# Side-chain changes in a minibinder for a hydrogenase chaperone

The target is a HypC/HybG/HupF family hydrogenase formation chaperone from Alphaproteobacteria.

Target sequence: MCIAVPAEVVSSDGMTALVDVYGDRFRVDLTMMSEQVAPGDFLAVQARRFAVTKIAREEAEAARAFFEDIFPELAARVRGAGIEPAP

Starting binder: HLSEMEILAEGFKLMAERTPEKYPEKLPKMRALAKAAEEQYKKGGSIDDLVKAMQEELAKVGINFSASQARNMIDNLMFILRLILN

Computed backbone of the complex, before any changes:
Amino acid sequence: MCIAVPAEVVSSDGMTALVDVYGDRFRVDLTMMSEQVAPGDFLAVQARRFAVTKIAREEAEAARAFFEDIFPELAARVRGAGIEPAP
Amino acid sequence: HLSEMEILAEGFKLMAERTPEKYPEKLPKMRALAKAAEEQYKKGGSIDDLVKAMQEELAKVGINFSASQARNMIDNLMFILRLILN
């Protein structure tokens, strides 16, 4: 299992997806994917450019929780996704 | 401004230090990664050297990474570590 931060799909046009990693949004190429993606899916990306595979929601959310436990500084960056930072 | 190797060495060190006790299964992995990055940073190693060192250290704790898996980890974590350290 890799230490990876999942990229959340914000939107997709079938060929590319806009993804979010802790508030940073960028487009990734979907042509290497074997499955469709939808908003709310989590993806493993390579070189911040190519989506490789989906990550199960439970696994992706556990990975996010782990990184936020280690780096509480990241909590403020997920505020735009509806998660309030800890006081 | 920190170099890539310095960011990786500092970042993996912090991850190993901060891994909560509720994740005891992750500590050997984090320590292996921190060791690999620190050693390559100290001797002026490249990212390619780090990839090999990561594979070697993880194998010692029973985790077998391909070079591609190690590079993907570096790519994904560098973005986050730059947010935290720079």

All structures and binding outcomes here were computed, and none was measured.

## 1. R18W

Binder Arg18, in helix 1, lay against target Ile70 and hydrogen-bonded to its backbone. When R18W was introduced, the predicted complex was weaker. The mutant could not be placed with confidence, so its contacts are unknown, though tryptophan may be too bulky and rigid to replace arginine's long-reaching hydrogen bond.

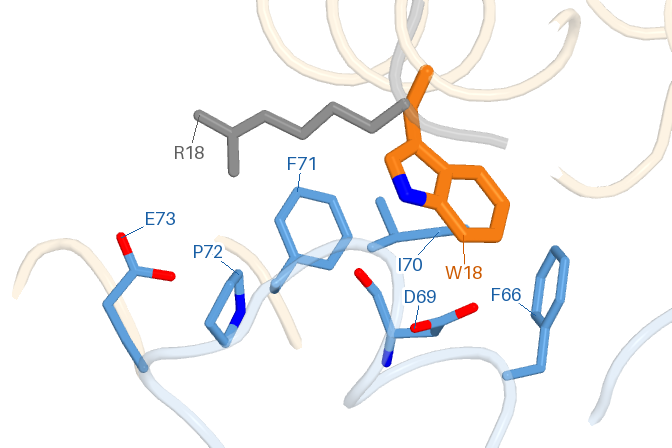
R18W near target Asp69, Ile70 and Phe71, with the old side chain gray, the new one orange and target residues blue. Each close-up shows one of several predicted models, with close polar atoms joined by dashes; the text counts only contacts that most of the models share.

## 2. L14M + L33M + L83V

Binder Leu14 (helix 1) grazed target Phe71, Leu33 (helix 2) had no lasting contact, and Leu83 (helix 4) met target Arg77. Predicted binding moved neither up nor down appreciably. Met14 settled against target Phe71, while Val83 added target Leu74 and a backbone hydrogen bond to Arg77. Extra contacts alone did not earn these changes a place.

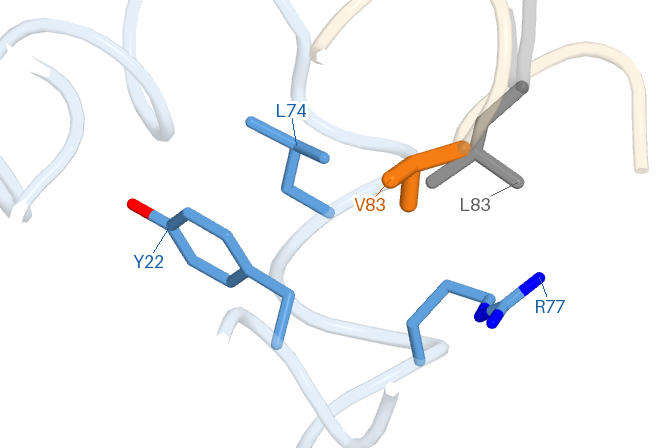
L83V beside target Tyr22, Leu74 and Arg77.

## 3. T19R + N72G

Binder Thr19, in a loop, brushed target Phe66 and Ile70, and Asn72, in helix 4, brushed target Gln46. Relative to the parent sequence, the pair seemed to leave modelled complex formation about the same. Arg19 leaned on target Ile70 and Gly72 lost touch, suggesting that neither original side chain contributed much.

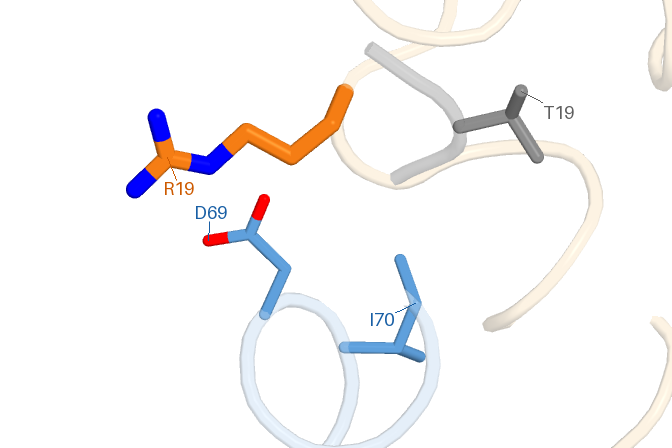
T19R near target Asp69 and Ile70, with the old binder laid onto the new pose.

## 4. M73N

Binder Met73, in helix 4, rested on target Ile3. The M73N mutant's predicted engagement intensified, and it became the parent sequence. Asn73 kept that contact and hydrogen-bonded to the backbone of target Ile3, as did binder Asn76. Small amides probably suit this loop because its backbone offers polar partners.

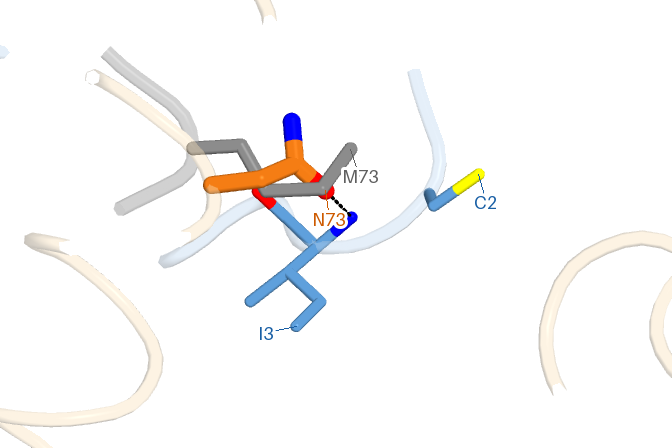
M73N beside target Cys2 and Ile3.

## 5. N72D + N73M + F79I

In helix 4, binder Asn72 skimmed target Val45 and Gln46, Asn73 bonded to target Ile3, and Phe79 covered target Val5, Val21, Asp24 and Arg48. With these changes, the binder was expected to bind far more tightly, and all were carried forward.

Asp72 hydrogen-bonded to target Gln46, Ile79 touched only target Val21, and Met73 made no stable contact. Binder Asn76 now bonded to the backbone of target Val5, and binder Arg18 formed a salt bridge with target Glu73. A smaller residue at 79 may have let the helix seat better, but no change was isolated.

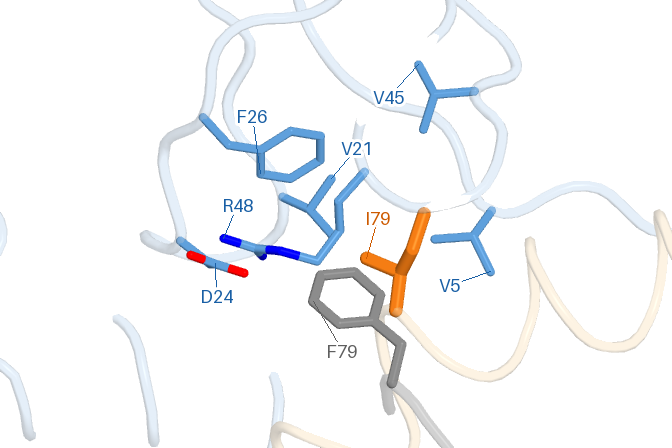
F79I among target Val5, Val21, Asp24 and Arg48.

## 6. Y23A + M73G + L83F + I84M

Binder Tyr23, in a loop, lay on target Phe66 and hydrogen-bonded to Asp69. In helix 4, Met73 was free, Leu83 met target Asp24 and Arg77, and Ile84 met target Phe71, Glu73 and Leu74. Once these were replaced, the modelled complex was much weaker.

Ala23 hardly reached target Phe66, and binder Asn76 lost its bond to target Val5, although Phe83 and Met84 kept their predecessors' partners. Removing the tyrosine and placing flexible glycine in a helix were both plausible costs.

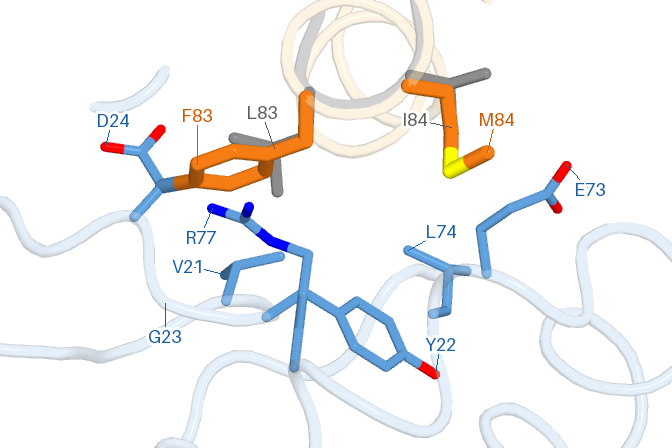
L83F and I84M near target Tyr22, Asp24, Glu73, Leu74 and Arg77.

## 7. L14F + Y23T

Binder Leu14 now rested on target Phe71, while Tyr23 held target Phe66 and Asp69. Predicted binding went sharply downward. Phe14 kept its partner, but Thr23 scarcely touched target Phe66 and lost Asp69. Threonine has a hydroxyl, but it apparently lacked tyrosine's reach and aromatic surface.

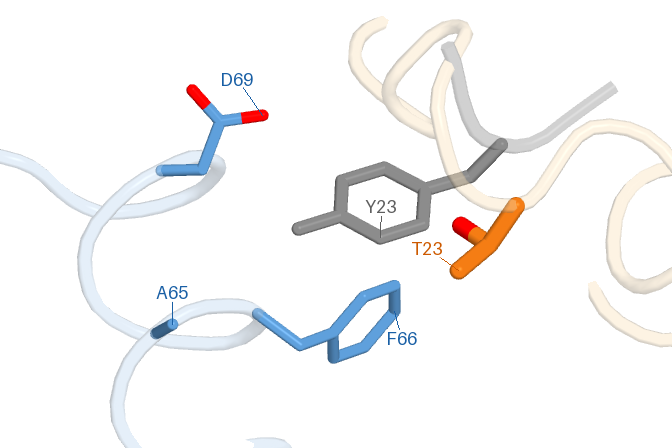
Y23T beside target Ala65, Phe66 and Asp69.

## 8. L77M + L81I + I84L

In helix 4, binder Leu77 touched target Phe67, Leu81 touched target Phe71, and Ile84 met target Phe71, Glu73 and Leu74. Compared with the parent sequence, the changes seemed to disfavor the modelled complex. Leu84 kept those partners, but Met77 and Ile81 both lost contact. Shape probably mattered here, since every replacement was still hydrophobic.

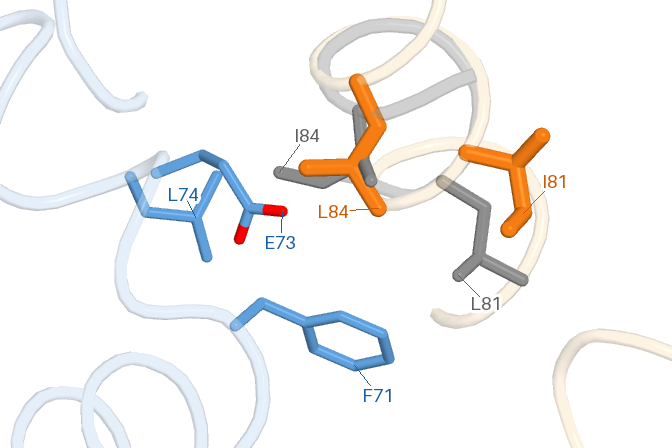
I84L and L81I near target Phe71, Glu73 and Leu74.

## 9. L14M + K26Q + I79V + L83K

Binder Leu14 contacted target Phe71, Lys26 (helix 2) target Phe66, Ile79 target Val21, and Leu83 target Asp24 and Arg77. This mutant's predicted engagement faded greatly.

Met14 and Val79 kept their partners, and Gln26 added target Ile3. Lys83 formed a salt bridge with target Asp24 but sat close to the positive Arg77, while binder Asn76 lost its bond to target Val5. Repulsion and that lost bond may have outweighed the bridge.

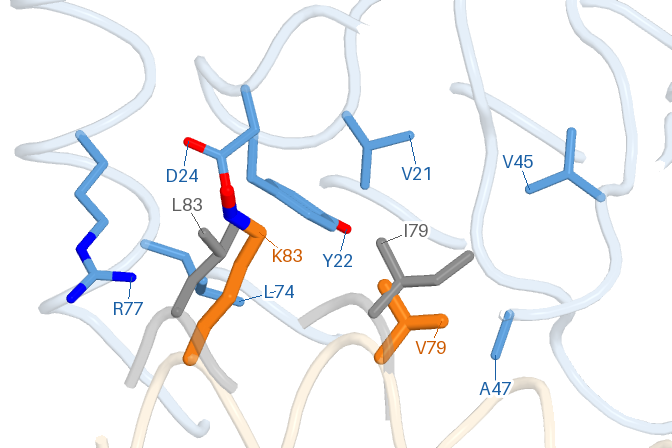
L83K and I79V near target Val21, Asp24 and Arg77.

## 10. L14I + K26Q

Binder Leu14 lay on target Phe71, and Lys26 on target Phe66. With L14I + K26Q, tighter binding was expected, and this became the parent sequence. Ile14 retained its contact, while Gln26 added target Ile3 and a hydrogen bond to the backbone of Met1. That bond, absent in mutant 9, may have helped, though Ile14 could share the credit.

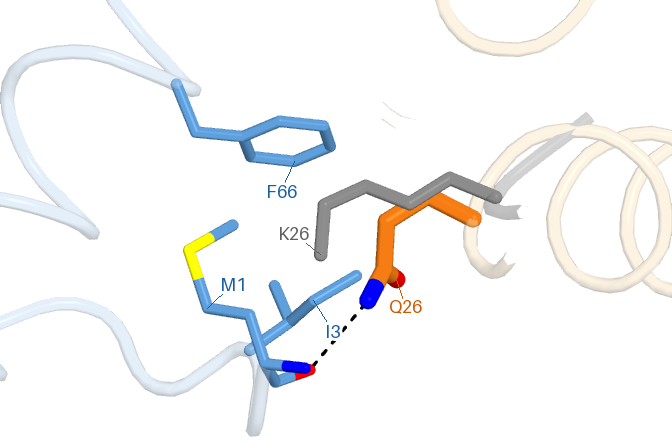
K26Q beside target Met1, Ile3 and Phe66.

## 11. P20L

Binder Pro20, in the loop after helix 1, sat against target Asp69. When P20L was introduced, the computed complex was weaker. Leu20 found no partner, and binder Gln26 slipped off target Phe66. Proline's rigid ring probably held the loop in a useful shape.

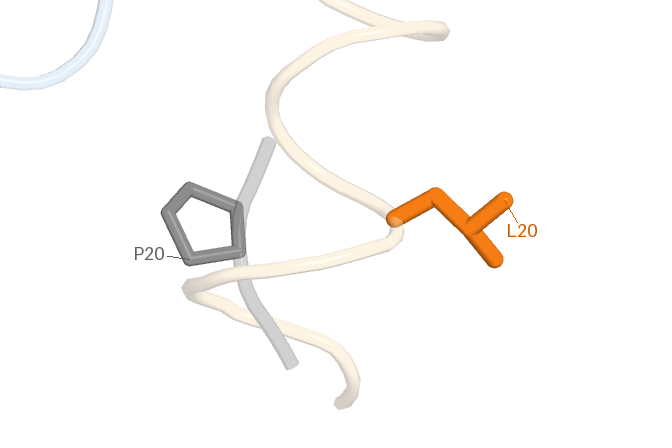
P20L with the old binder laid onto the new pose, and no target residue near enough to draw.

## 12. M73N + I79E + I84V

Binder Met73 had no lasting contact, Ile79 touched target Val21, and Ile84 met target Phe71, Glu73 and Leu74. The direction of predicted binding was steeply downward. Asn73 reached target Cys2, and Val84 preserved the old contacts. Glu79 left target Val21 and paired with Arg48, but also approached the negative Asp24. Charge seemed a poor substitute for hydrophobic packing.

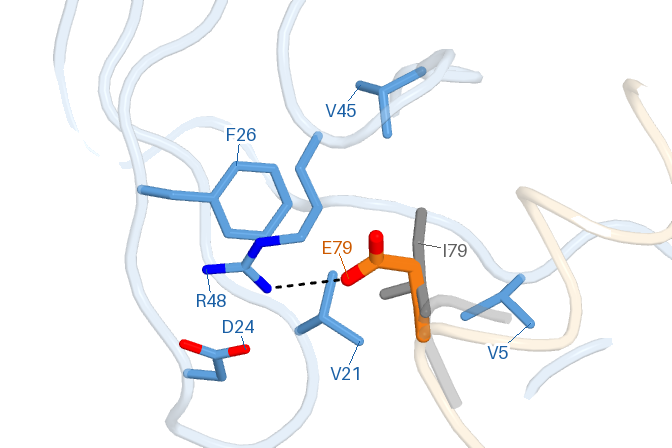
I79E among target Val21, Asp24, Phe26 and Arg48.

## 13. K29E + M73N + I79E

Binder Lys29, in helix 2, grazed target Met1 and Ile3, Met73 was free, and Ile79 touched target Val21. Against the parent sequence, the trio seemed to strongly disfavor the predicted complex.

Glu29 and Asn73 bonded to the target backbone at Met1 and Ile3, respectively, while binder Asn76 moved its bond from target Val5 to Ile3. Glu79 again exchanged target Val21 for a salt bridge with Arg48. Since Asn73 had helped on its own, Glu79 was the likelier shared liability.

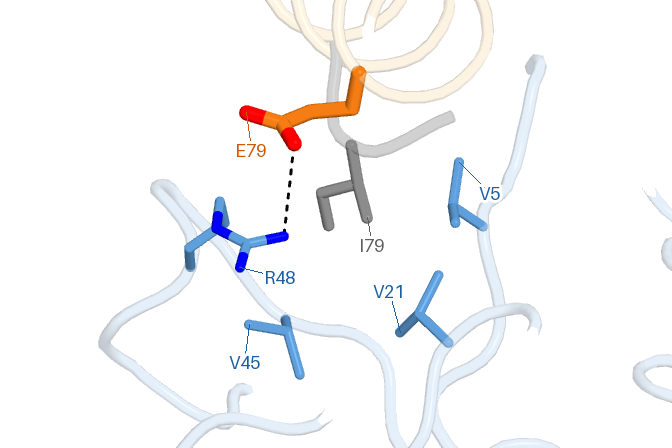
I79E near target Val5, Val21, Val45 and Arg48.

## 14. M15S + Y23H + D72E + N76V

Binder Met15 (helix 1) covered target Phe67, Ile70 and Phe71. Binder Tyr23, Asp72 and Asn76 (helix 4) hydrogen-bonded to target Asp69, Gln46 and the Val5 backbone, respectively. The mutant's predicted engagement fell a long way. No reliable pose emerged, so blame could not be assigned, though serine offers little hydrophobic surface and valine's side chain cannot hydrogen-bond.

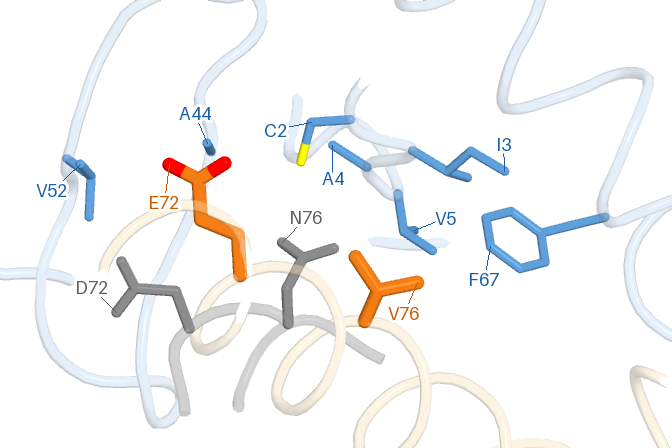
N76V and D72E near target Cys2, Ile3, Ala4 and Val5.

## 15. F65M + M73N + L77Y + I84V

Binder Phe65, in a loop, and Met73 lacked stable contacts. Leu77 touched target Phe67, and Ile84 met target Phe71, Glu73 and Leu74. With these changes, the binder was expected to bind more tightly, giving a new parent sequence.

Met65 stayed free and Val84 kept the same partners. Asn73 reached target Cys2, Tyr77 spanned target Cys2 and Phe67, and binder Asn76 added a bond to the backbone of target Ile3. Together they may have secured the target's N-terminal loop.

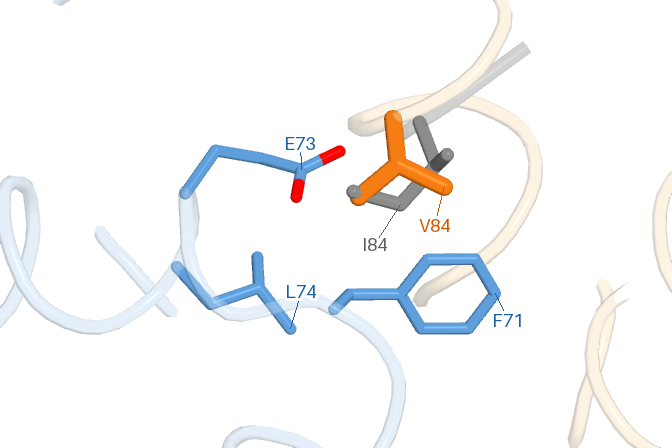
I84V beside target Phe71, Glu73 and Leu74.

## 16. K29I + Q69E + D72N + V84I

Binder Lys29 bonded to the backbone of target Met1, Gln69 (helix 4) was free, Asp72 bonded to target Gln46, and Val84 met target Phe71, Glu73 and Leu74. When all were changed, the modelled complex was little different, and the parent sequence stayed.

Ile29 and Asn72 lost the hydrogen bonds, while Ile84 kept its partners. Binder Asn76 traded a backbone bond at target Ile3 for one at Val45. The bonds from binder positions 29 and 72 therefore appeared dispensable here.

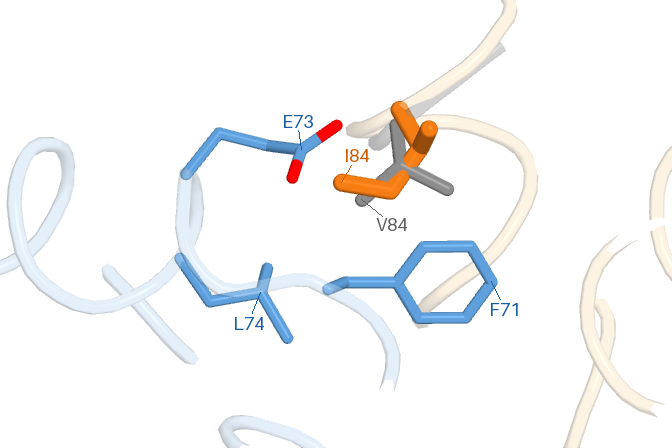
V84I beside target Phe71, Glu73 and Leu74.

## 17. P20A + D75E + L83Y

Binder Pro20 touched target Asp69, Asp75 (helix 4) target Ala47, and Leu83 target Val21 and Asp24. Predicted binding turned strongly downward. Ala20 lost contact, Glu75 only brushed target Arg48, and Tyr83 shifted to target Arg77. Losing proline probably hurt again, although the other changes also gave up contacts.

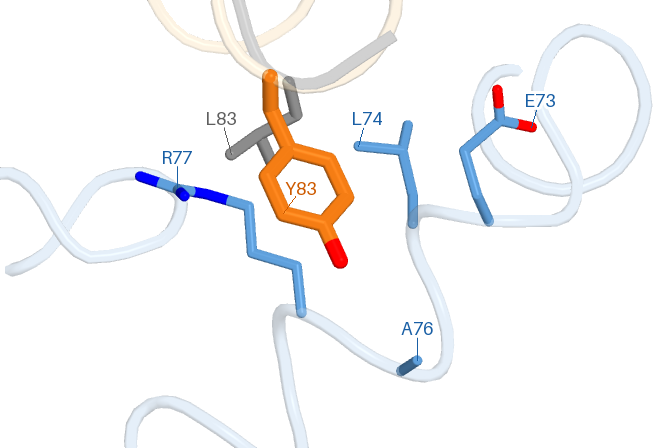
L83Y near target Leu74 and Arg77, with the old binder laid onto the new pose.

## 18. G11F

Binder Gly11, in helix 1, lay just within reach of target Phe71. Relative to the parent sequence, G11F seemed to disfavor the computed complex heavily. Phe11 pressed on target Phe71, but binder Leu81 lost that partner and binder Asn76 lost its bond to target Ile3. The ring likely crowded a space that glycine had left open.

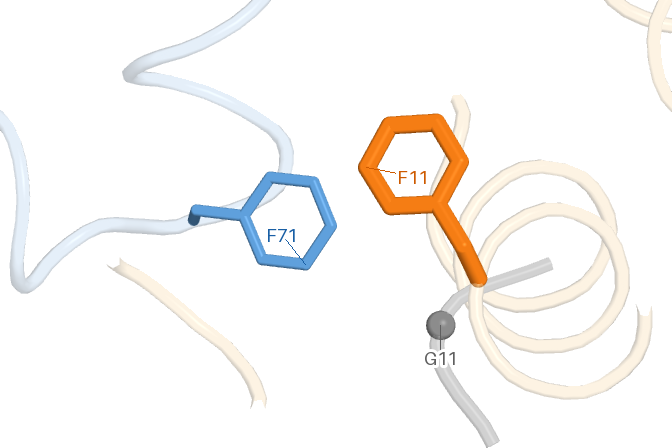
G11F beside target Phe71.

## 19. M15L + M65Y + N76L

Binder Met15 covered target Phe66, Phe67, Ile70 and Phe71, Met65 was free, and Asn76 bonded to the backbone of target Ile3 and Val5. This mutant's predicted engagement faded. Leu15 kept only target Ile70 and Phe71, Tyr65 stayed free, and Leu76 touched target Ala4 and Val5 without hydrogen bonds. Leucine apparently matched neither methionine's reach nor asparagine's polarity.

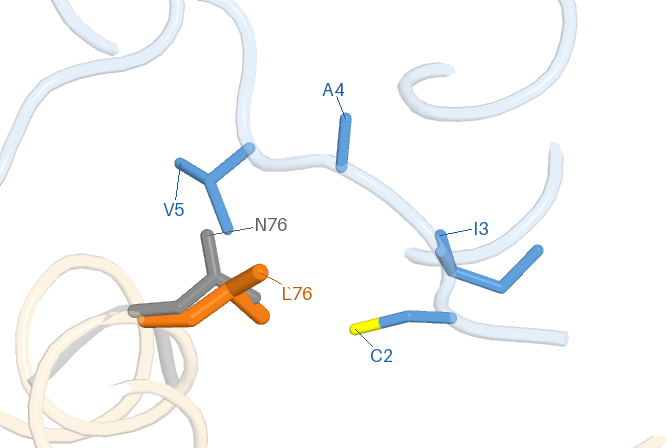
N76L beside target Cys2, Ile3, Ala4 and Val5.

## What the predictions favor

Mutant 15 was the best design, with a confidently modelled interface and far better predicted binding than the start. It carried L14I + K26Q + F65M + N72D + M73N + L77Y + F79I + I84V.

Final binder: HLSEMEILAEGFKIMAERTPEKYPEQLPKMRALAKAAEEQYKKGGSIDDLVKAMQEELAKVGINMSASQARDNIDNYMIILRLVLN

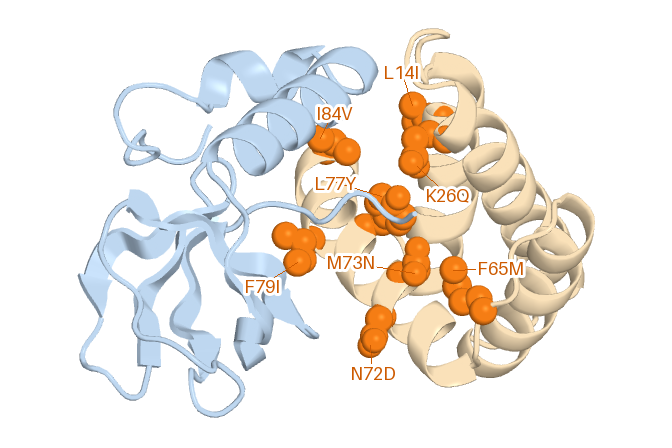
The final complex, with the target pale blue, the binder pale orange and side chains that differ from the start as orange spheres.

The predictions favored well-fitted hydrophobic side chains against the target's helical face from Phe66 to Leu74: binder Ile14, Met15, Tyr77, Ile80, Leu81 and valine or isoleucine at 84, with room left by Gly11. Binder Arg18, Pro20 and Tyr23 held the edge at target Asp69 and Ile70.

At the target's N-terminal loop, they favored amides, with binder Gln26 and Asn76 bonding to backbone and Asn73 alongside. Near target Val21, they favored aliphatic residues, as in binder Ile79 and Leu83.

Though often tested only in combination, the changes to avoid were bulk at binder position 11, tryptophan at 18, loss of Pro20, Tyr23 or Asn76, glutamate at 79, and lysine or an aromatic ring at 83.